# Designing a minibinder against HslV

The target is the bacterial ATP-dependent protease subunit HslV.

Target sequence: MSVVCAAIKNGEVAIACDTQISFGSTIATSTHIANANKLHKVNDSIIGIVGWNTLSDMVDHLILKHPDRFQLSNRMEIYSTLLELHSIMKKDYFLNTKTSDNKQPVESSQFNAIIVNPHGLFEISKLREVNEYRQYWSVGSGRQYALGAMHAAYAQNASASQIVTAGIAAGCEFDQGCSLPICIEVLYMHDH

Starting binder sequence: GRRLRIDASRLTAEERDRIGLEVGQRMLDEARLRVGPDEVPVASIPIAPDEIVVSTRPVPLRR

In silico complex, binder last:
């Protein structure tokens, strides 16, 4: 259980996460866990991941071994990267892509993520759908609280980094799966 | 890249966030003046209870 928030405003791009890791009824944050950062860095992109905690290690290892395969600058590059990585995850990382629901049209990657870079703000779903967002978005168990807070903050004189901080704070206030401290990454949109 | 460590042991959570974002924005703007045309700067702001660490790194721009 987690919350990841991202926003674009006035040429600023920001992404943030909470640091709670849950082990059943036991929780810990970045005060105890050195690797409790849900933001993964590759090239000029940052990927904020929610879902099973083992997926964070899988993605970190994929970045370590295959950094050149991450082409994330637009929706179709992201989709193509997801197709290529899906094969590797199944074959070499033993990702279980099955669900008990036989109505799904495609295999699942099991995770949901936000991607930011100088070109935009994107979401990938567990079925590997790719959307681009104009202003802000959130994923994870705290996302509904975060979306409400970011909606209000976006309408005010707030920067993208302030907007995502408000979103994470709201998720951590009301969702039992989300806790401070936070991690934040900030960059600028590319002009051309 | 540049790194700055800030003792946050006597700050409230709200103060830590505000100071971290202000320093992060300043350091990002400074880094922007130094990167080449094929690079972009990124600021990282991990906030721990006793410490804010703000760093910047240049990354190659993907086209």
């Amino acid at each position: 259980m987690s919350v990841v928030c991202a926003a674009i405003k006035n040429g600023e791009v920001a992404i943030a996460c909470d640091t709670q890791i849950s082990f059943g009824s036991t929780i810990a944050t970045s005060t105890h866990i050195a690797n409790a950062n849900k933001l993964h860095k590759v090239n000029d992109s940052i990927i904020g991941i929610v879902g099973w905690n083992t997926l964070s290690d899988m993605v970190d290892h994929l970045i370590l071994k295959h950094p050149d395969r991450f082409q994330l600058s637009n929706r179709m590059e992201i989709y193509s990267t997801l197709l290529e990585l899906h094969s590797i995850m199944k074959k070499d990382y033993f990702l279980n892509t099955k669900t008990s629901d036989n109505k799904q049209p495609v295999e699942s990657s099991q995770f949901n993520a936000i991607i930011v870079n100088p070109h935009g703000l994107f979401e990938i779903s567990k079925l590997r759908e790719v959307n681009e967002y104009r202003q802000y978005w959130s994923v994870g168990s705290g996302r509904q609280y975060a979306l409400g807070a970011m909606h209000a903050a976006y309408a005010q004189n707030a920067s993208a980094s302030q907007i995502v901080t408000a979103g994470i704070a709201a998720g951590c206030e009301f969702d039992q799966g989300c806790s401070l401290p936070i991690c934040i990454e900030v960059l600028y949109m590319h002009d051309h | 890249g540049r790194r700055l460590r800030i003792d946050a042991s006597r700050l409230t959570a709200e103060e830590r966030d505000r100071i971290g974002l202000e320093v992060g924005q300043r350091m990002l703007d400074e880094a922007r003046l130094r990167v080449g045309p094929d690079e972009v700067p990124v600021a990282s702001i991990p906030i721990a209870p006793d410490e804010i660490v703000v760093s910047t790194r240049p990354v190659p721009l993907r086209r």

All structures and binding outcomes described here come from computation, not measurement.

## The binder's tail and the contacts around target Tyr188

The first variant makes the edit Leu61→Val in the binder's C-terminal loop, where the leucine rests against target Pro118 and His190. The result is a predicted loss. Valine still touches His190 but no longer reaches Pro118, so the extra length of leucine probably matters.

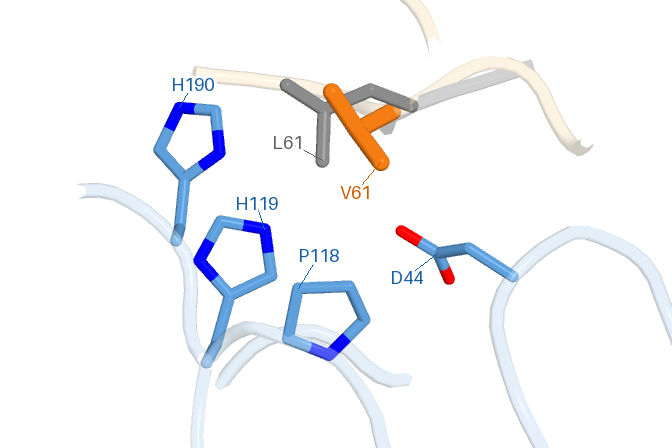
Leu61→Val beside target Pro118 and His190, with the old side chain in gray, the new one in orange and target residues in blue. These views use one predicted model apiece and draw its polar contacts as dashes; the text counts only contacts that most of the models share.

Asp29→Ser changes a residue of the binder's helix that hydrogen-bonds to target Tyr188. This variant is a far poorer predicted binder than the starting design, and it cannot be placed reliably on the target. Serine can also hydrogen-bond, but it is shorter and uncharged, and may be unable to stand in for the carboxylate.

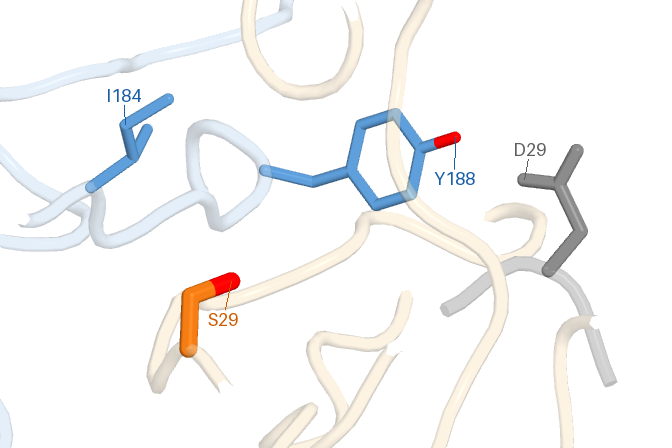
Asp29→Ser near target Ile184 and Tyr188, with the variant laid onto the earlier design's pose.

Arg32→Glu and Arg63→Tyr come together. Arg32, in the helix, lies against target Tyr188, while the terminal Arg63 only grazes His190. The pair scores far below the starting design, and the binding mode becomes uncertain. Removing two positive charges and adding a negative one could be unfavorable near the target's acidic residues, but the effects of the two edits cannot be separated.

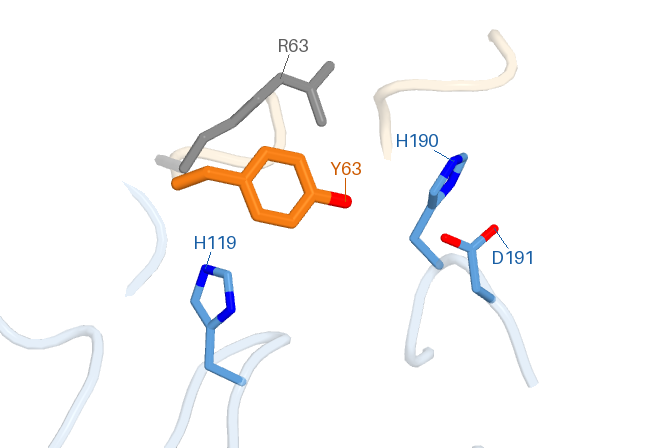
Arg63→Tyr with target His119, His190 and Asp191.

Another pair is Pro41→Met and Arg57→Trp. Pro41, in the binder's second strand, brushes target Val186 and Leu187. Arg57, in the third strand, forms a salt bridge with Glu185 and lies against the like-charged Lys41. The predicted loss is large, with no dependable placement of the binder. Tryptophan cannot make the salt bridge, and replacing proline loosens the backbone, so either edit could be responsible.

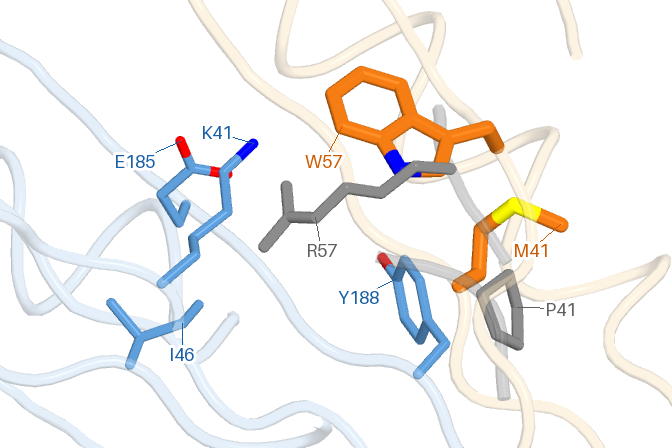
Arg57→Trp and Pro41→Met with target Lys41, Ile46, Glu185 and Tyr188.

## The helix face and the paired strand

Asp17→Phe replaces a helix residue that touches target Thr165, and the accompanying Pro60→Leu replaces a third-strand residue that skims Asp44. This variant is expected to be a stronger binder and becomes the current lead, carrying both edits forward.

Phe17 keeps Thr165 and adds Ile182, while Leu60 remains marginal. Elsewhere, binder Arg32 gains a hydrogen bond to the backbone of target His192, and binder Val40 leaves Pro118. A hydrophobic ring plausibly suits the surface near Ile182 better than a carboxylate does, though this variant isolates neither edit.

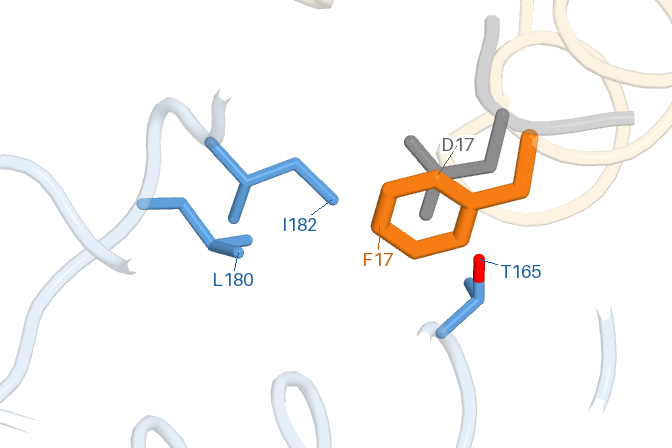
Asp17→Phe with target Thr165, Leu180 and Ile182.

Ala43→Val sits in the second strand, where the alanine makes a backbone hydrogen bond with target Val186. Predicted binding is essentially unchanged, and the current lead keeps alanine. Valine preserves the bond and adds side-chain contact with Val186, but binder Leu28 loses Leu187 and Arg32 loses His192. The small gain in packing may simply be offset.

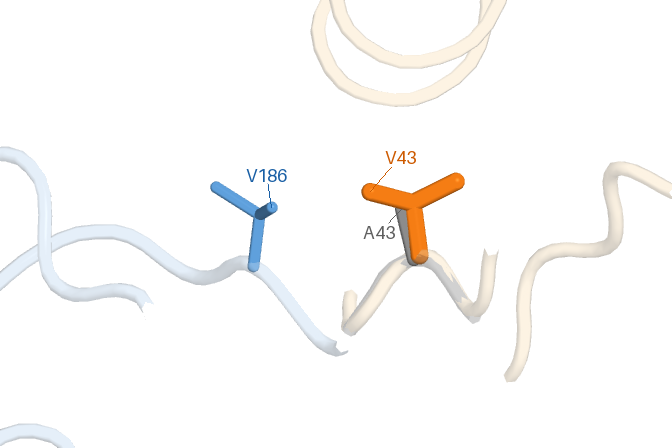
Ala43→Val beside target Val186.

Back on the helix, Leu21→Phe enlarges a side chain that sits against target Ser161 and Gln162. The edit is predicted to impair binding severely. Phenylalanine keeps both neighbors and also reaches Thr165 and Ile184, while the Arg32 bond to His192 disappears. The added contacts do not explain the loss, although a rigid ring may crowd a space that leucine fits comfortably.

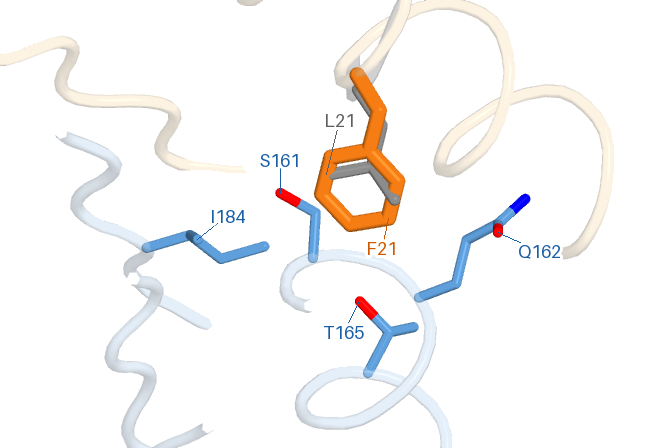
Leu21→Phe among target Ser161, Gln162, Thr165 and Ile184.

Ala48→Ile alters the end of the second strand, where the methyl group meets target Pro181. The variant is expected to be a much weaker binder than the current lead. Isoleucine makes no consistent contact with the target. Binder Phe17 picks up Leu180, but Val42 loses Glu185 and Arg32 loses His192. The branched side chain probably cannot sit where alanine does and disturbs the strand's fit.

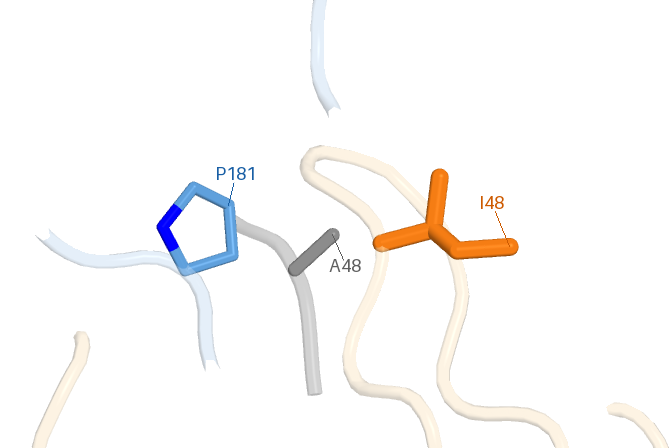
Ala48→Ile next to target Pro181.

## The tail beside target Asn43 and Asp44

Arg62→Gln removes a charge from the binder's tail. The arginine hydrogen-bonds to target Asn43, lies against Asn43 and Asp44, and uses its backbone to bond with Asp44 and His119. The variant scores level with the current lead and is not kept. Glutamine retains the packing and backbone bonds but drops the bond to Asn43, and Arg32 again loses His192. The backbone therefore seems to matter more here than the charge.

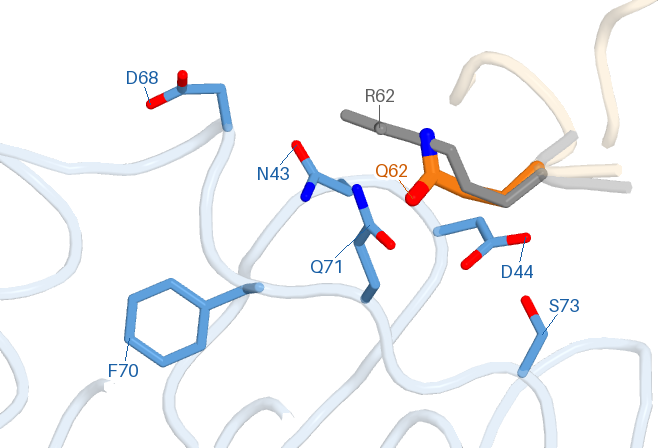
Arg62→Gln with target Asn43, Asp44, Asp68, Phe70, Gln71 and Ser73.

## Along target residues 180 to 186

Ala43→Trp returns to the binder position whose backbone pairs with target Val186. It brings a large predicted loss, and no trustworthy bound arrangement emerges. Since alanine and valine are both accommodated, the likely problem is size: an indole may keep the two strands from approaching closely enough to pair.

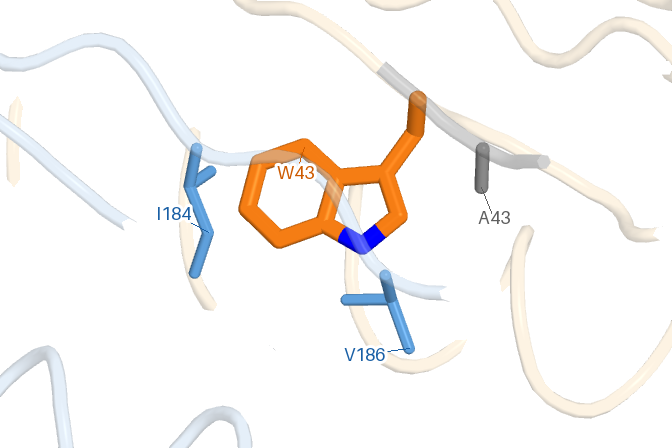
Ala43→Trp with target Ile184 and Val186.

Farther along the same strand, Ile47→Tyr replaces a residue that makes a backbone hydrogen bond with target Ile182. This variant scores far below the current lead. Tyrosine touches Ser30, Thr31 and Pro181, but the backbone bond is gone.

Other contacts shift too. Binder Ala48 leaves Pro181, Leu21 leaves Gln162 and Arg32 leaves His192, while Phe17 gains Ile184, Gln25 gains Glu12 and Val40 regains Pro118. The ring appears to find room at the expense of strand pairing, and the new contacts do not compensate.

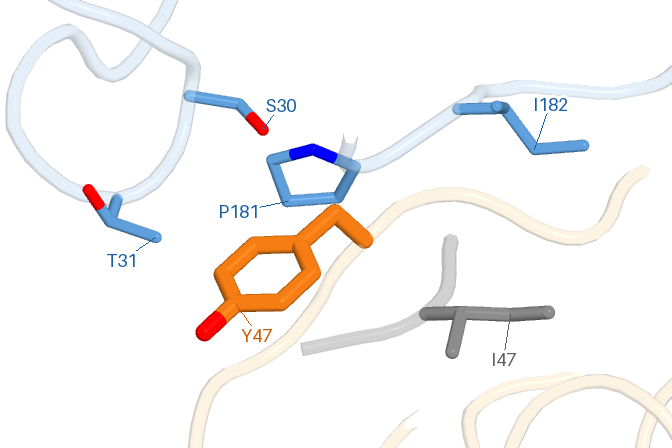
Ile47→Tyr with target Ser30, Thr31, Pro181 and Ile182, with the old binder laid onto the new pose.

Ala13→Gln lengthens a residue near the start of the helix that has no regular contact with the target. The outcome is a predicted gain, and this variant becomes the current lead. Gln13 reaches target Leu180, and binder Phe17 now also touches Ala169. Glutamine's methylene groups can cover part of a leucine while its amide stays in water, which may explain the benefit. The Arg32 bond to His192 is lost even here, so it appears dispensable.

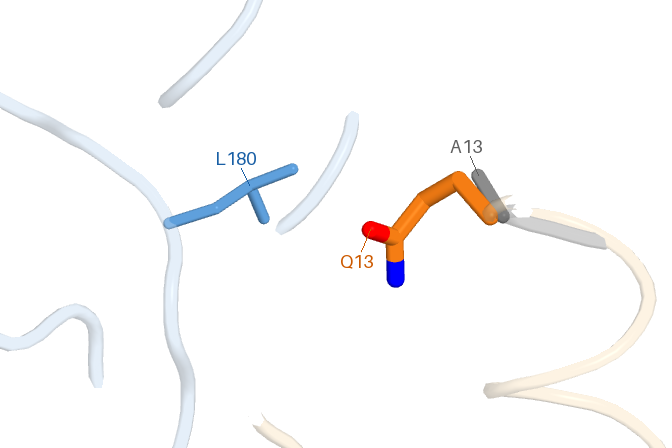
Ala13→Gln beside target Leu180.

Phe17→Tyr adds a hydroxyl to the binder ring that lies on target Thr165, Ala169 and Ile182. Predicted binding hardly moves, so phenylalanine stays. Tyrosine keeps the same neighbors, and the hydroxyl seems to be tolerated without contributing. At target Tyr188, a contact from binder Pro41 appears and the hydrogen bond from Gln25 is lost.

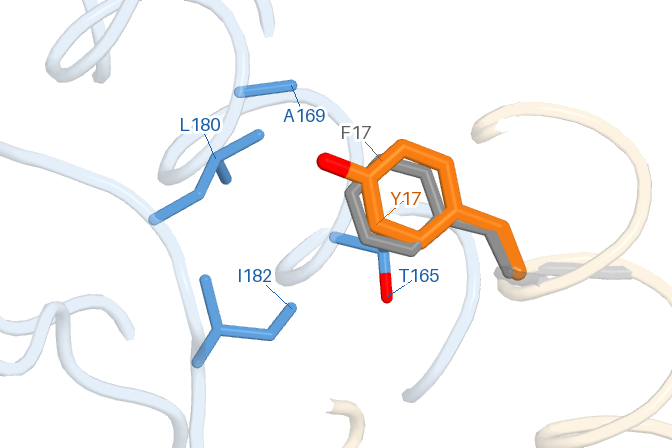
Phe17→Tyr with target Thr165, Ala169, Leu180 and Ile182.

Pro46→Tyr changes a second-strand residue that has only glancing contact with target Ile182 and Cys183. The variant is a better predicted binder and takes over as the current lead.

Tyr46 hydrogen-bonds to Ser30 and nestles against Ser30, Pro181 and Cys183. Binder Ile45 gains Ile184, Leu21 gains Thr165 and Pro41 gains Tyr188, while Gln25 gives up Tyr188 and Val42 gives up Glu185. Neighboring side chains on a strand point in opposite directions, which probably explains why a tyrosine fits at 46 when it disrupts pairing at 47. Removing proline may also let the strand adopt a more regular shape.

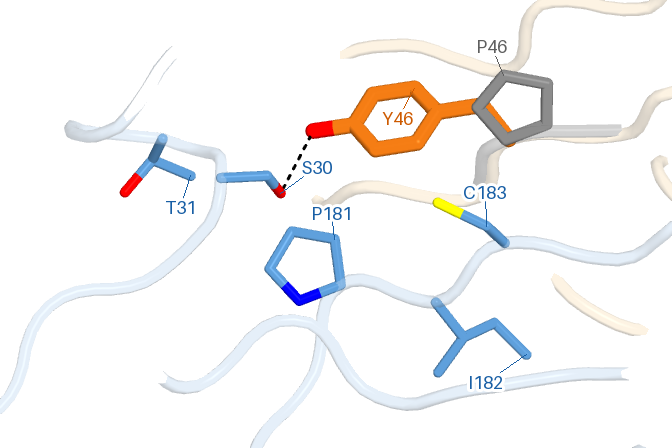
Pro46→Tyr with target Ser30, Thr31, Pro181, Ile182 and Cys183.

Phe17→Ile puts a smaller, branched side chain in place of the ring that spans target Thr165, Ala169 and Ile182. It scores about the same as the current lead and is not carried forward. Isoleucine touches only Thr165, which binder Leu21 now loses. That these contacts can go at no evident cost suggests that position 17 needs some hydrophobic bulk but not necessarily a ring.

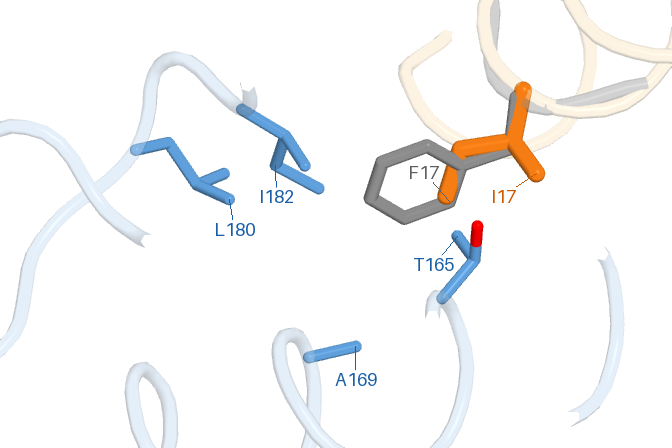
Phe17→Ile with target Thr165, Ala169, Leu180 and Ile182.

Ala43→Val is tried again, now with Leu60→Pro, which restores the starting residue. In the current lead, Ala43 pairs through its backbone with target Val186, and Leu60 grazes Asp44. The pair makes no appreciable difference to predicted binding, and neither edit is kept. Valine again adds packing against Val186, proline remains peripheral, and binder Val40 regains Pro118. Because Ala43→Val was neutral alone in an earlier background, position 60 probably matters little.

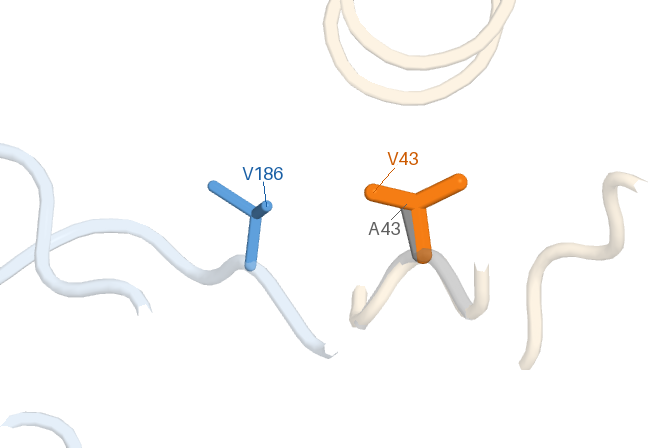
Ala43→Val against target Val186.

## What HslV wants from a binder

The best design carries Ala13→Gln, Asp17→Phe, Pro46→Tyr and Pro60→Leu. It is a far better predicted binder than the starting design, and its interface is modelled with confidence.

Final binder sequence: GRRLRIDASRLTQEERFRIGLEVGQRMLDEARLRVGPDEVPVASIYIAPDEIVVSTRPVLLRR

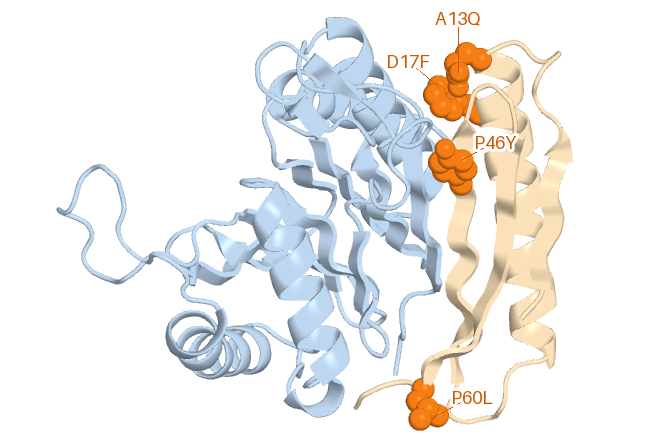
The whole final complex, with the target in pale blue, the binder in pale orange and the side chains that differ from the start as orange spheres.

The predictions favor a binder strand whose positions 43, 45 and 47 pair through the backbone with target Val186, Ile184 and Ile182. They favor alanine or valine at 43, isoleucine over tyrosine at 47, and alanine over isoleucine at 48. Position 46 has room for a tyrosine that covers Pro181 and Cys183 and bonds to Ser30.

On the helix, they favor glutamine at 13 reaching target Leu180, leucine at 21, and aspartate at 29 bonding to Tyr188. Phenylalanine, tyrosine and isoleucine serve about equally at 17. In the tail, leucine at 61 bridges Pro118 and His190, while 62 accepts arginine or glutamine with its backbone bonds intact. Arg32 against Tyr188 and Arg57 paired with Glu185 are prudent to keep, although each was replaced only alongside another edit.

The predictions argue against shortening the side chains at 29 and 61, and against large replacements at 21, 43, 47 and 48. They favor added bulk where it reaches open target surface and leaves the strand pairing undisturbed.